Our target is an RNA-directed DNA polymerase from Pseudomonadota, or possibly one domain of it.

Target sequence: MKAPPLLVSYSSIDDYLSAISPEDREQYEKQIRSLVCKGLPPVVSSQCLANLFGYTNTFVHSMASKNWKYYRGFSIRKGKKKRYIQAPKVALKVIQKWLGFHLAKSINYNDFVYGFVEGKSAIDAAACHTNATWVYSVDIKDFFPSTSKETLISNLESLGYSRKASALIASLCCYEDYLAQGSPSSPVLSNLVMRDIDLELYKISMIHGVRLTRYADDIVFSGQSEFPESLKREVKSLFVDTCWSLSEQKEYFAQIPKRLKVHGLLVHQNSPRLTKGYRNKIRAFRHLLEAHKVHEKDIKRLTGHIKYAESVDRHKN

Starting minibinder: DDDKVTVTFTFNDDGNIKYVMRNSDGETLIVIDDSDNDEEVELFLELFFKAAREGKLVIKKKIN

The two are predicted to dock like this:
Amino acid sequence: MKAPPLLVSYSSIDDYLSAISPEDREQYEKQIRSLVCKGLPPVVSSQCLANLFGYTNTFVHSMASKNWKYYRGFSIRKGKKKRYIQAPKVALKVIQKWLGFHLAKSINYNDFVYGFVEGKSAIDAAACHTNATWVYSVDIKDFFPSTSKETLISNLESLGYSRKASALIASLCCYEDYLAQGSPSSPVLSNLVMRDIDLELYKISMIHGVRLTRYADDIVFSGQSEFPESLKREVKSLFVDTCWSLSEQKEYFAQIPKRLKVHGLLVHQNSPRLTKGYRNKIRAFRHLLEAHKVHEKDIKRLTGHIKYAESVDRHKN
Amino acid sequence: DDDKVTVTFTFNDDGNIKYVMRNSDGETLIVIDDSDNDEEVELFLELFFKAAREGKLVIKKKIN
Repeated sequence: MKAPPLLVSYSSIDDYLSAISPEDREQYEKQIRSLVCKGLPPVVSSQCLANLFGYTNTFVHSMASKNWKYYRGFSIRKGKKKRYIQAPKVALKVIQKWLGFHLAKSINYNDFVYGFVEGKSAIDAAACHTNATWVYSVDIKDFFPSTSKETLISNLESLGYSRKASALIASLCCYEDYLAQGSPSSPVLSNLVMRDIDLELYKISMIHGVRLTRYADDIVFSGQSEFPESLKREVKSLFVDTCWSLSEQKEYFAQIPKRLKVHGLLVHQNSPRLTKGYRNKIRAFRHLLEAHKVHEKDIKRLTGHIKYAESVDRHKN
Repeated sequence: DDDKVTVTFTFNDDGNIKYVMRNSDGETLIVIDDSDNDEEVELFLELFFKAAREGKLVIKKKIN
């Protein structure tokens, strides 16, 4: 999908400012211009946001204060567990897509952040860990449902939003008090709130001379020298007194001669590589597709697996 | 205007919102509601933002 326009249906800041009341213009014009100059969504009040989308103030306020009316809930199977999803209804989703796209373009991340960043992939992240002799990774438990509205408000203020605007954005993007599992804005907002932890992770990586990437809730270290014994403790201590906790089940450490995996890819060689089992699966999928033996409902899924495998191969020297 | 794309949303008795997109001739381009699957919703969003980028988008709220 091409970029949603920052001013929605208005061709310029002046056109938008002409469409809001003289009182709101006098109060918010400088804020709106400042935000737009930074490429940030010009959220200043519920009324001005309503004007931007052609909604009513009452409708925007209802979406912010009465979340349950504007989400649909369902569960999906993830392995042996169910994951509960709160997906936004269309009117709310329009706003969340617009926020997510423009915040993603306007926020500068550390070079080691790969998840939810345009032009970066999990394959690119795995490629940072090639020729490793060991890998250590941790995973943030229940990432979006653990990320609090209050944490969001503080981080949005740091971008230049007023407290009022920050609270409005957070209310539109959270289900109750946490990032909505199913909102198109949750990926970029999670990266925004992780910036302080990312800085501390970077400092740890520099102290030990080890490599670091983060892909969403998955944080990976690797090295070619001896594993620093204090690394596990130092990483875990960063999350004490935060809204997040690390998953003990998903904590992973491996060193040669054991297989070293990052995002499902082998990294002990000079390029990320598919596992043997996955390569065999891809070979079978190609055969079935060529022979026209794949049910119509599965064609897109199998083609996606093949395209992913081709993307991994393109990293090979 | 002859090149405008109008999106109308209507609140139903059951709490669902209906969205109708029409061209300037009044022809319906797409209709969705909040119970439609993700693929239909994504098509609507693509058309919505395409119309917005082209300066053709008009949004109207109707209460029935």

Nothing here is measured: all structures and binding effects are computational predictions.

We begin with Y19->F + I32->D, which our calculations indicate strongly favors complex formation. The binder's F19 still rests on target V90 and A91, though it loses tyrosine's hydrogen bond to the A91 backbone, and D32 only grazes V90, where isoleucine sat snugly. Next door, however, binder D33 gains hydrogen bonds to the backbone of V90 and A91, which probably outweigh those losses. This candidate becomes our template, the design we mutate and compare against.

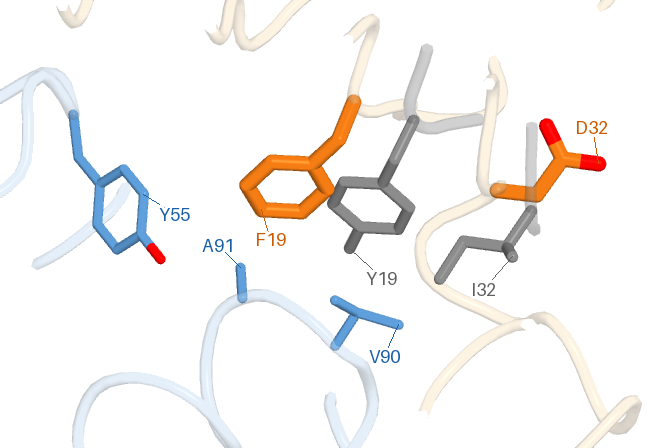
Y19->F + I32->D near target Y55, V90 and A91, with old side chains gray, new ones orange and target residues blue. These views use one predicted model apiece and draw its polar contacts as dashes; some don't hold up in repeat predictions, and the text doesn't count them.

The binder bearing D33->N is predicted to stick about as well as the template. Asparagine gives up a contact with target K89 but keeps the hydrogen bonds to V90 and A91, so these seem not to need a charge. The template stays.

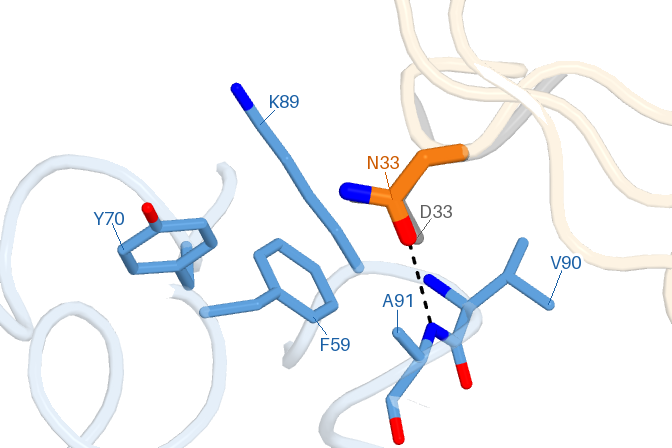
D33->N with target K89, V90 and A91.

The F49->Q + R53->N candidate is expected to bind far less tightly. In the template, F49 lies against target M1, P4 and V94, and R53 against K2 and P5. The mutant cannot be placed reliably. Smaller polar side chains presumably cover this largely nonpolar patch poorly, but we cannot divide the blame.

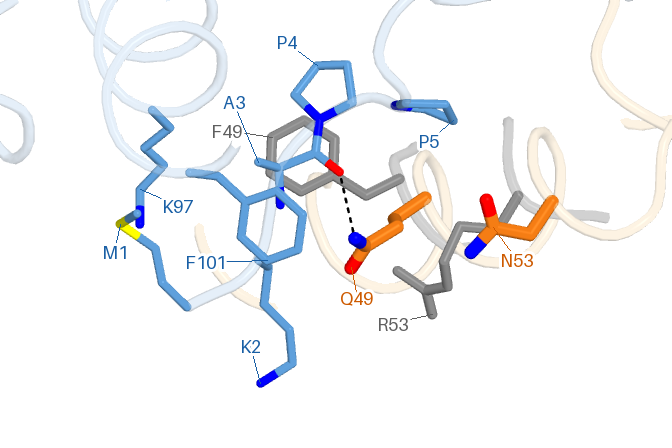
F49->Q + R53->N beside target M1 through P5.

Now take F44->H: predicted binding is greatly diminished. The binder's phenylalanine leans on target V90, whereas the more polar histidine finds no lasting partner. Binder F9, I17 and F19 also lose contacts while F11 and D13 gain some, suggesting that F44 helps seat the whole interface.

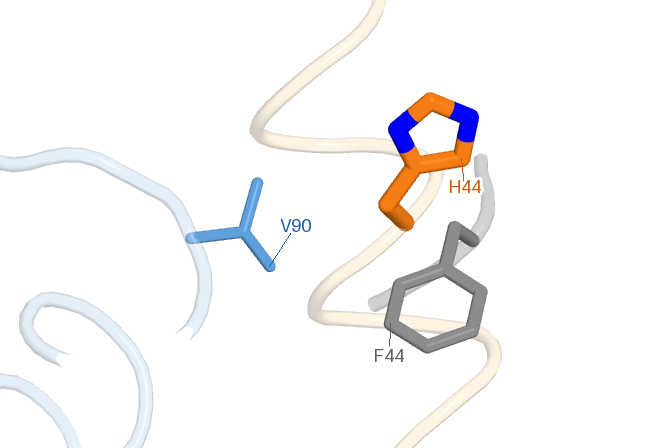
F44->H next to target V90.

For D32->V, our calculations indicate that complex formation is strongly disfavored. Either side chain only brushes target V90, but with valine, binder D33 loses its hydrogen bonds to V90 and A91. They were also missing with the original isoleucine, so aspartate probably supports a loop shape that these branched, nonpolar residues do not.

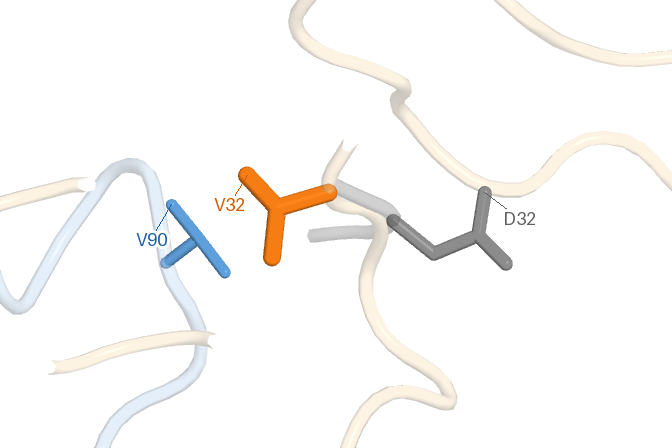
D32->V near target V90, with the old binder laid onto the new pose.

A binder bearing D38->W + E42->V is predicted to stick far worse than the template. It loses the salt bridge from D38 to target R72, along with the acid at 42 that skims target K93 and K97. No dependable pose emerges, but removing two negative charges facing a basic surface is a plausible cause.

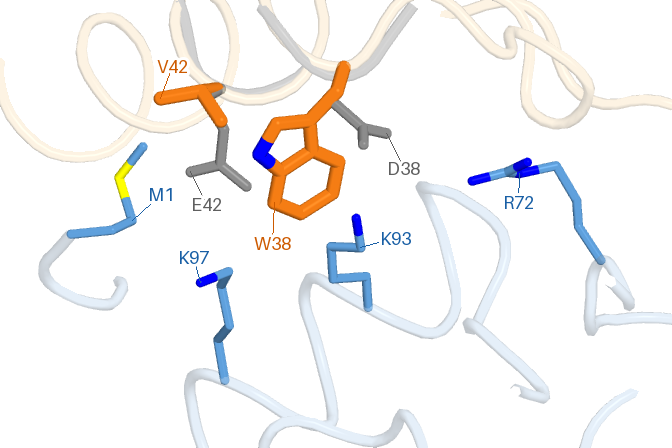
D38->W + E42->V near target R72, K93 and K97, with the variant laid onto the template's pose.

With V41->K + E46->Q, the modelled complex is much less tight. Lysine keeps valine's contact with target V90 but brings a positive charge close to target R72, while Q46 loses a faint contact with target M1. Binder D33 also loses its hydrogen bonds to V90, and new contacts elsewhere do not compensate. Repulsion may be shifting the binder, though neither mutation is tested alone.

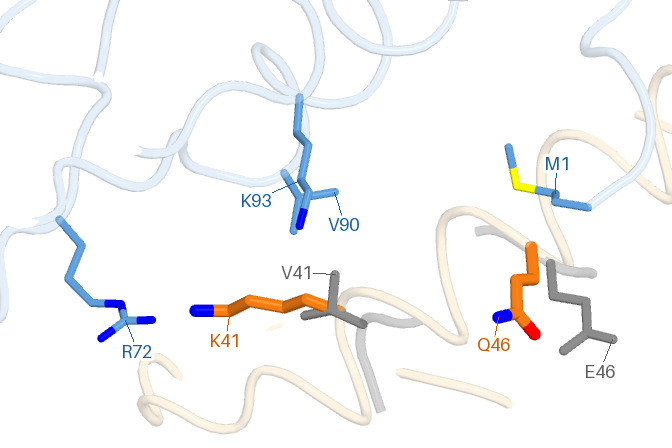
V41->K + E46->Q with target M1, R72, V90 and K93.

Next comes E42->A + E46->R, and predicted binding is diminished. Alanine drops the light contact with target K93 and K97, and position 46 still only grazes target M1. Such small contact changes explain little; the binder may simply miss negative charge near those lysines.

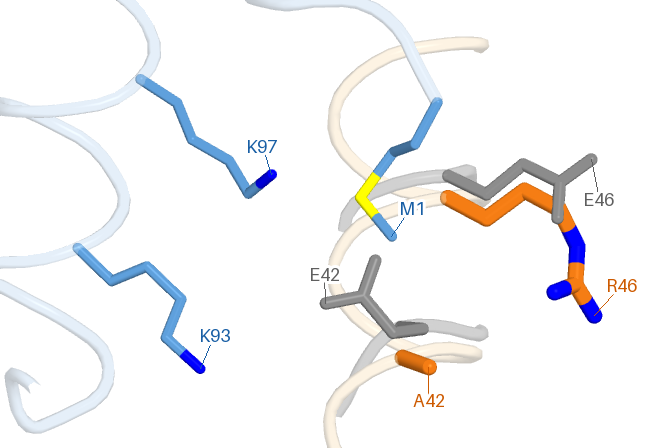
E42->A + E46->R with target M1, K93 and K97.

Our calculations indicate that D32->V + F49->Q strongly disfavors the complex, leaving no trustworthy pose. Valine at 32, beside target V90, was already costly alone. Removing the binder's ring from target M1, P4 and V94 may add to the damage.

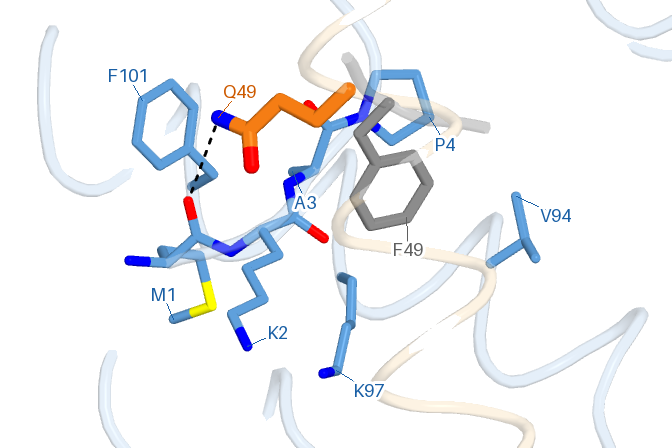
F49->Q among target M1, P4, V94 and K97.

The candidate bearing F9->P + E46->L is expected to hold on far worse. The template's F9 meets target Y55, and its E46 hardly reaches M1; the mutant's placement is uncertain. Proline lacks the backbone NH used in strand pairing, so it may disturb the binder's first strand.

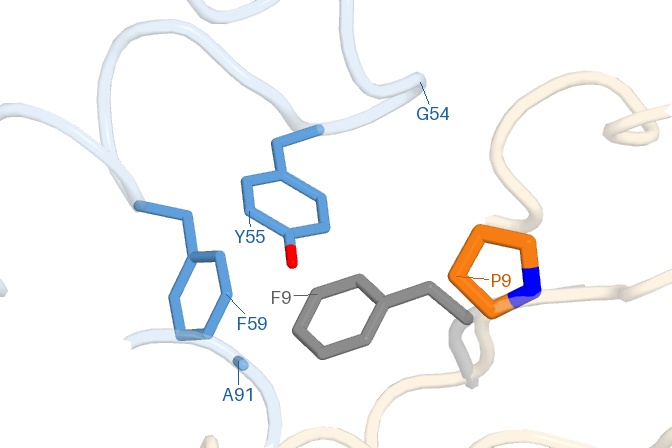
F9->P near target G54, Y55, F59 and A91.

The E42->Y + F48->N variant is computed to bind far less tightly, again without a reliable pose. The template's contacts here are slight, E42 with target K93 and K97 and F48 with target V94, so they do not explain a loss this large. Perhaps F48 also supports the binder's own fold.

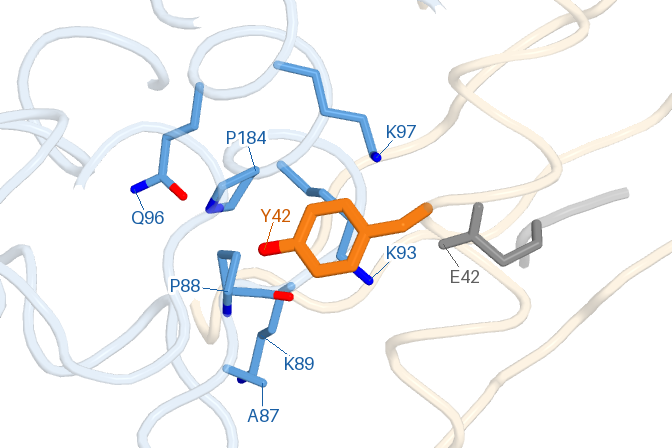
E42->Y near target K89, K93 and K97, with the variant laid onto the template's pose.

Consider D36->Y + F49->V: predicted binding falls sharply. Tyrosine makes fuller contact with target R72, but the backbone of binder S35 loses its hydrogen bond to that arginine. Valine at 49 touches target K2, A3 and P4, yet no longer reaches M1 or V94. Either change could be responsible.

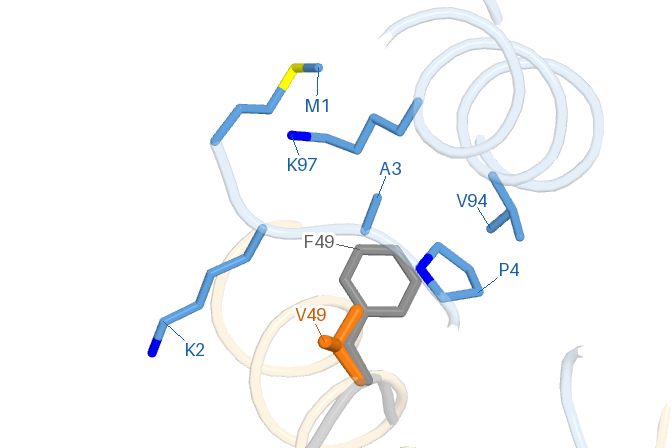
F49->V with target M1 through P4, V94 and K97.

Our calculations indicate that I17->K + D33->N favors complex formation. Lysine lies against target F59 as isoleucine did, probably through its hydrocarbon stem, and N33 keeps the hydrogen bonds to target V90 and A91. Binder D34 gains a salt bridge to K89, while binder F9 and D36 settle against A91 and R72, respectively. Since D33->N alone was neutral, the lysine seems to matter, by itself or together with N33. Both enter the template.

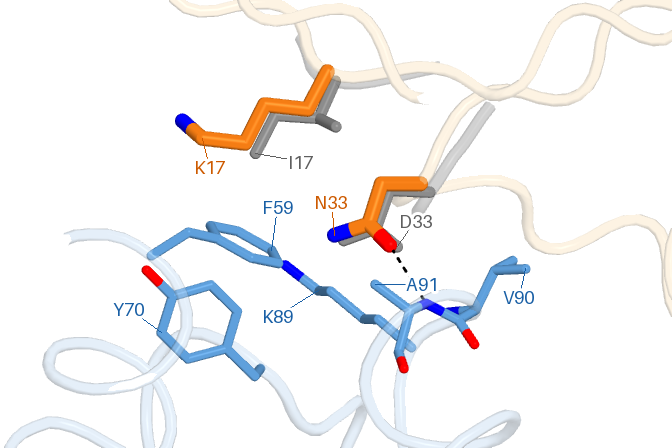
I17->K + D33->N with target F59, K89, V90 and A91.

The binder bearing F9->T is predicted to stick better than this new template. Phenylalanine touched target Y55, F59 and A91; threonine keeps only Y55, and binder E42 loses a salt bridge to K93. The contacts do not explain the gain, although threonine generally suits a strand. We carry T9 forward.

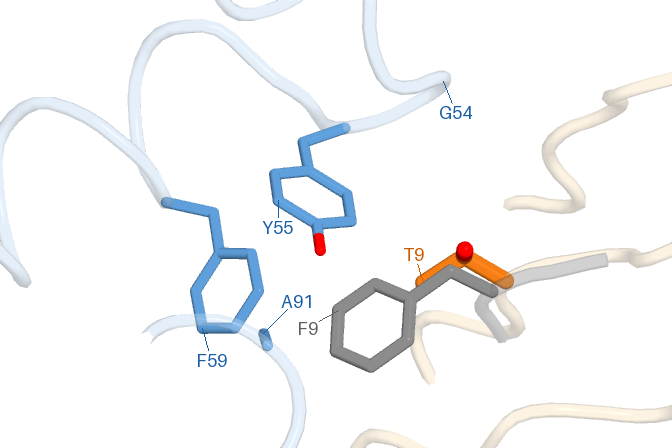
F9->T near target Y55, F59 and A91.

With F11->A + R53->Y, the modelled complex is less tight. Alanine abandons the ring's contacts with target Y55, T56 and F59, and binder K61 and I63 let go of G54 and T56. Tyrosine at 53 trades glancing contacts with target K2, A3 and P5 for one with M1. The missing ring at 11 is a likely contributor, though it is not isolated.

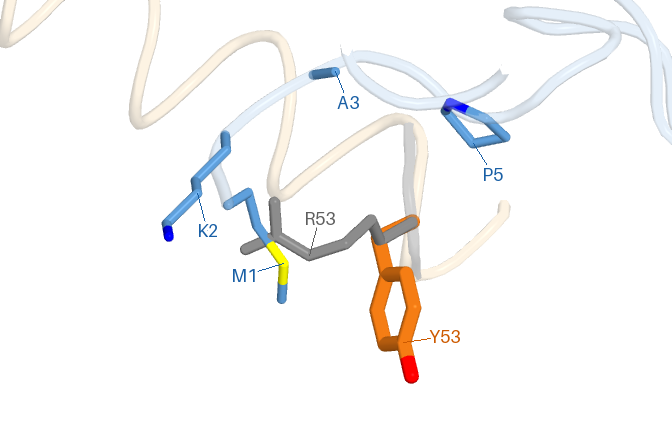
R53->Y beside target M1, K2, A3 and P5.

For D38->Y + L57->F, predicted binding is greatly diminished. Binder position 57 still meets target S9, but Y38 loses the salt bridge to target R72 and finds no steady substitute. Binder T9 and F49 shed contacts too, and new salt bridges from E42 to target K93 and K97 do not rescue it. Both candidates that put a ring at 38 fare badly, hinting that the acid matters, though each carries a second mutation.

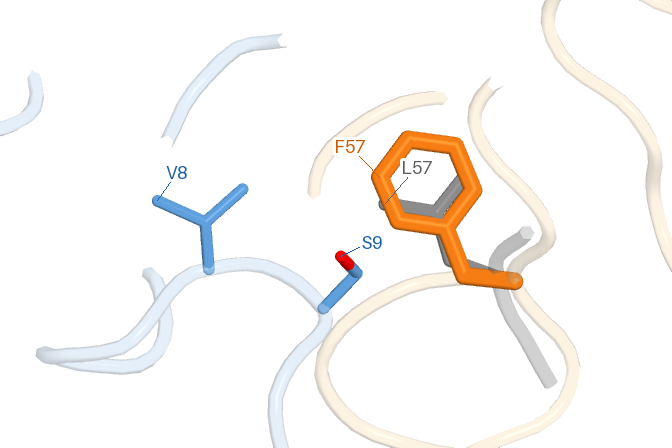
L57->F beside target V8 and S9.

Our best design, then, carries F9->T + I17->K + Y19->F + I32->D + D33->N. It has a confidently modelled interface and is predicted to bind far better than the starting binder.

Final sequence: DDDKVTVTTTFNDDGNKKFVMRNSDGETLIVDNDSDNDEEVELFLELFFKAAREGKLVIKKKIN

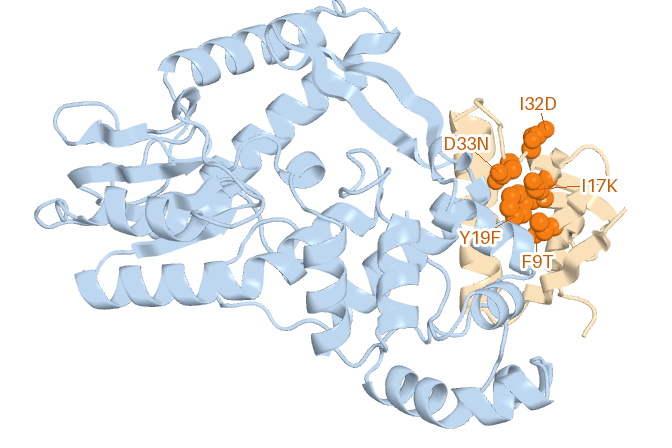
The whole final complex, target pale blue and binder pale orange, with side chains that differ from the start as orange spheres.

So what does this target want? The predictions favor a binder loop that hydrogen-bonds to the backbone of target V90 and A91, with aspartate or asparagine at 33 and aspartate at 32. Around V90 they favor nonpolar binder residues: F19, V41 and especially F44. Binder F48, F49 and A52 extend that cover to target V94 and the N-terminal prolines. On the target's Y55 and F59 patch, the favored design keeps a ring at 11, with threonine at 9 and lysine at 17. Facing target K89, R72, K93 and K97, it keeps acids at 34, 38 and 42.

The predictions argue most directly against valine at binder position 32 and histidine at 44. From paired mutations, and so less certainly, they also argue against proline at 9, a positive charge at 41, removing the acids at 38 and 42, and giving up the rings at 11, 48 and 49.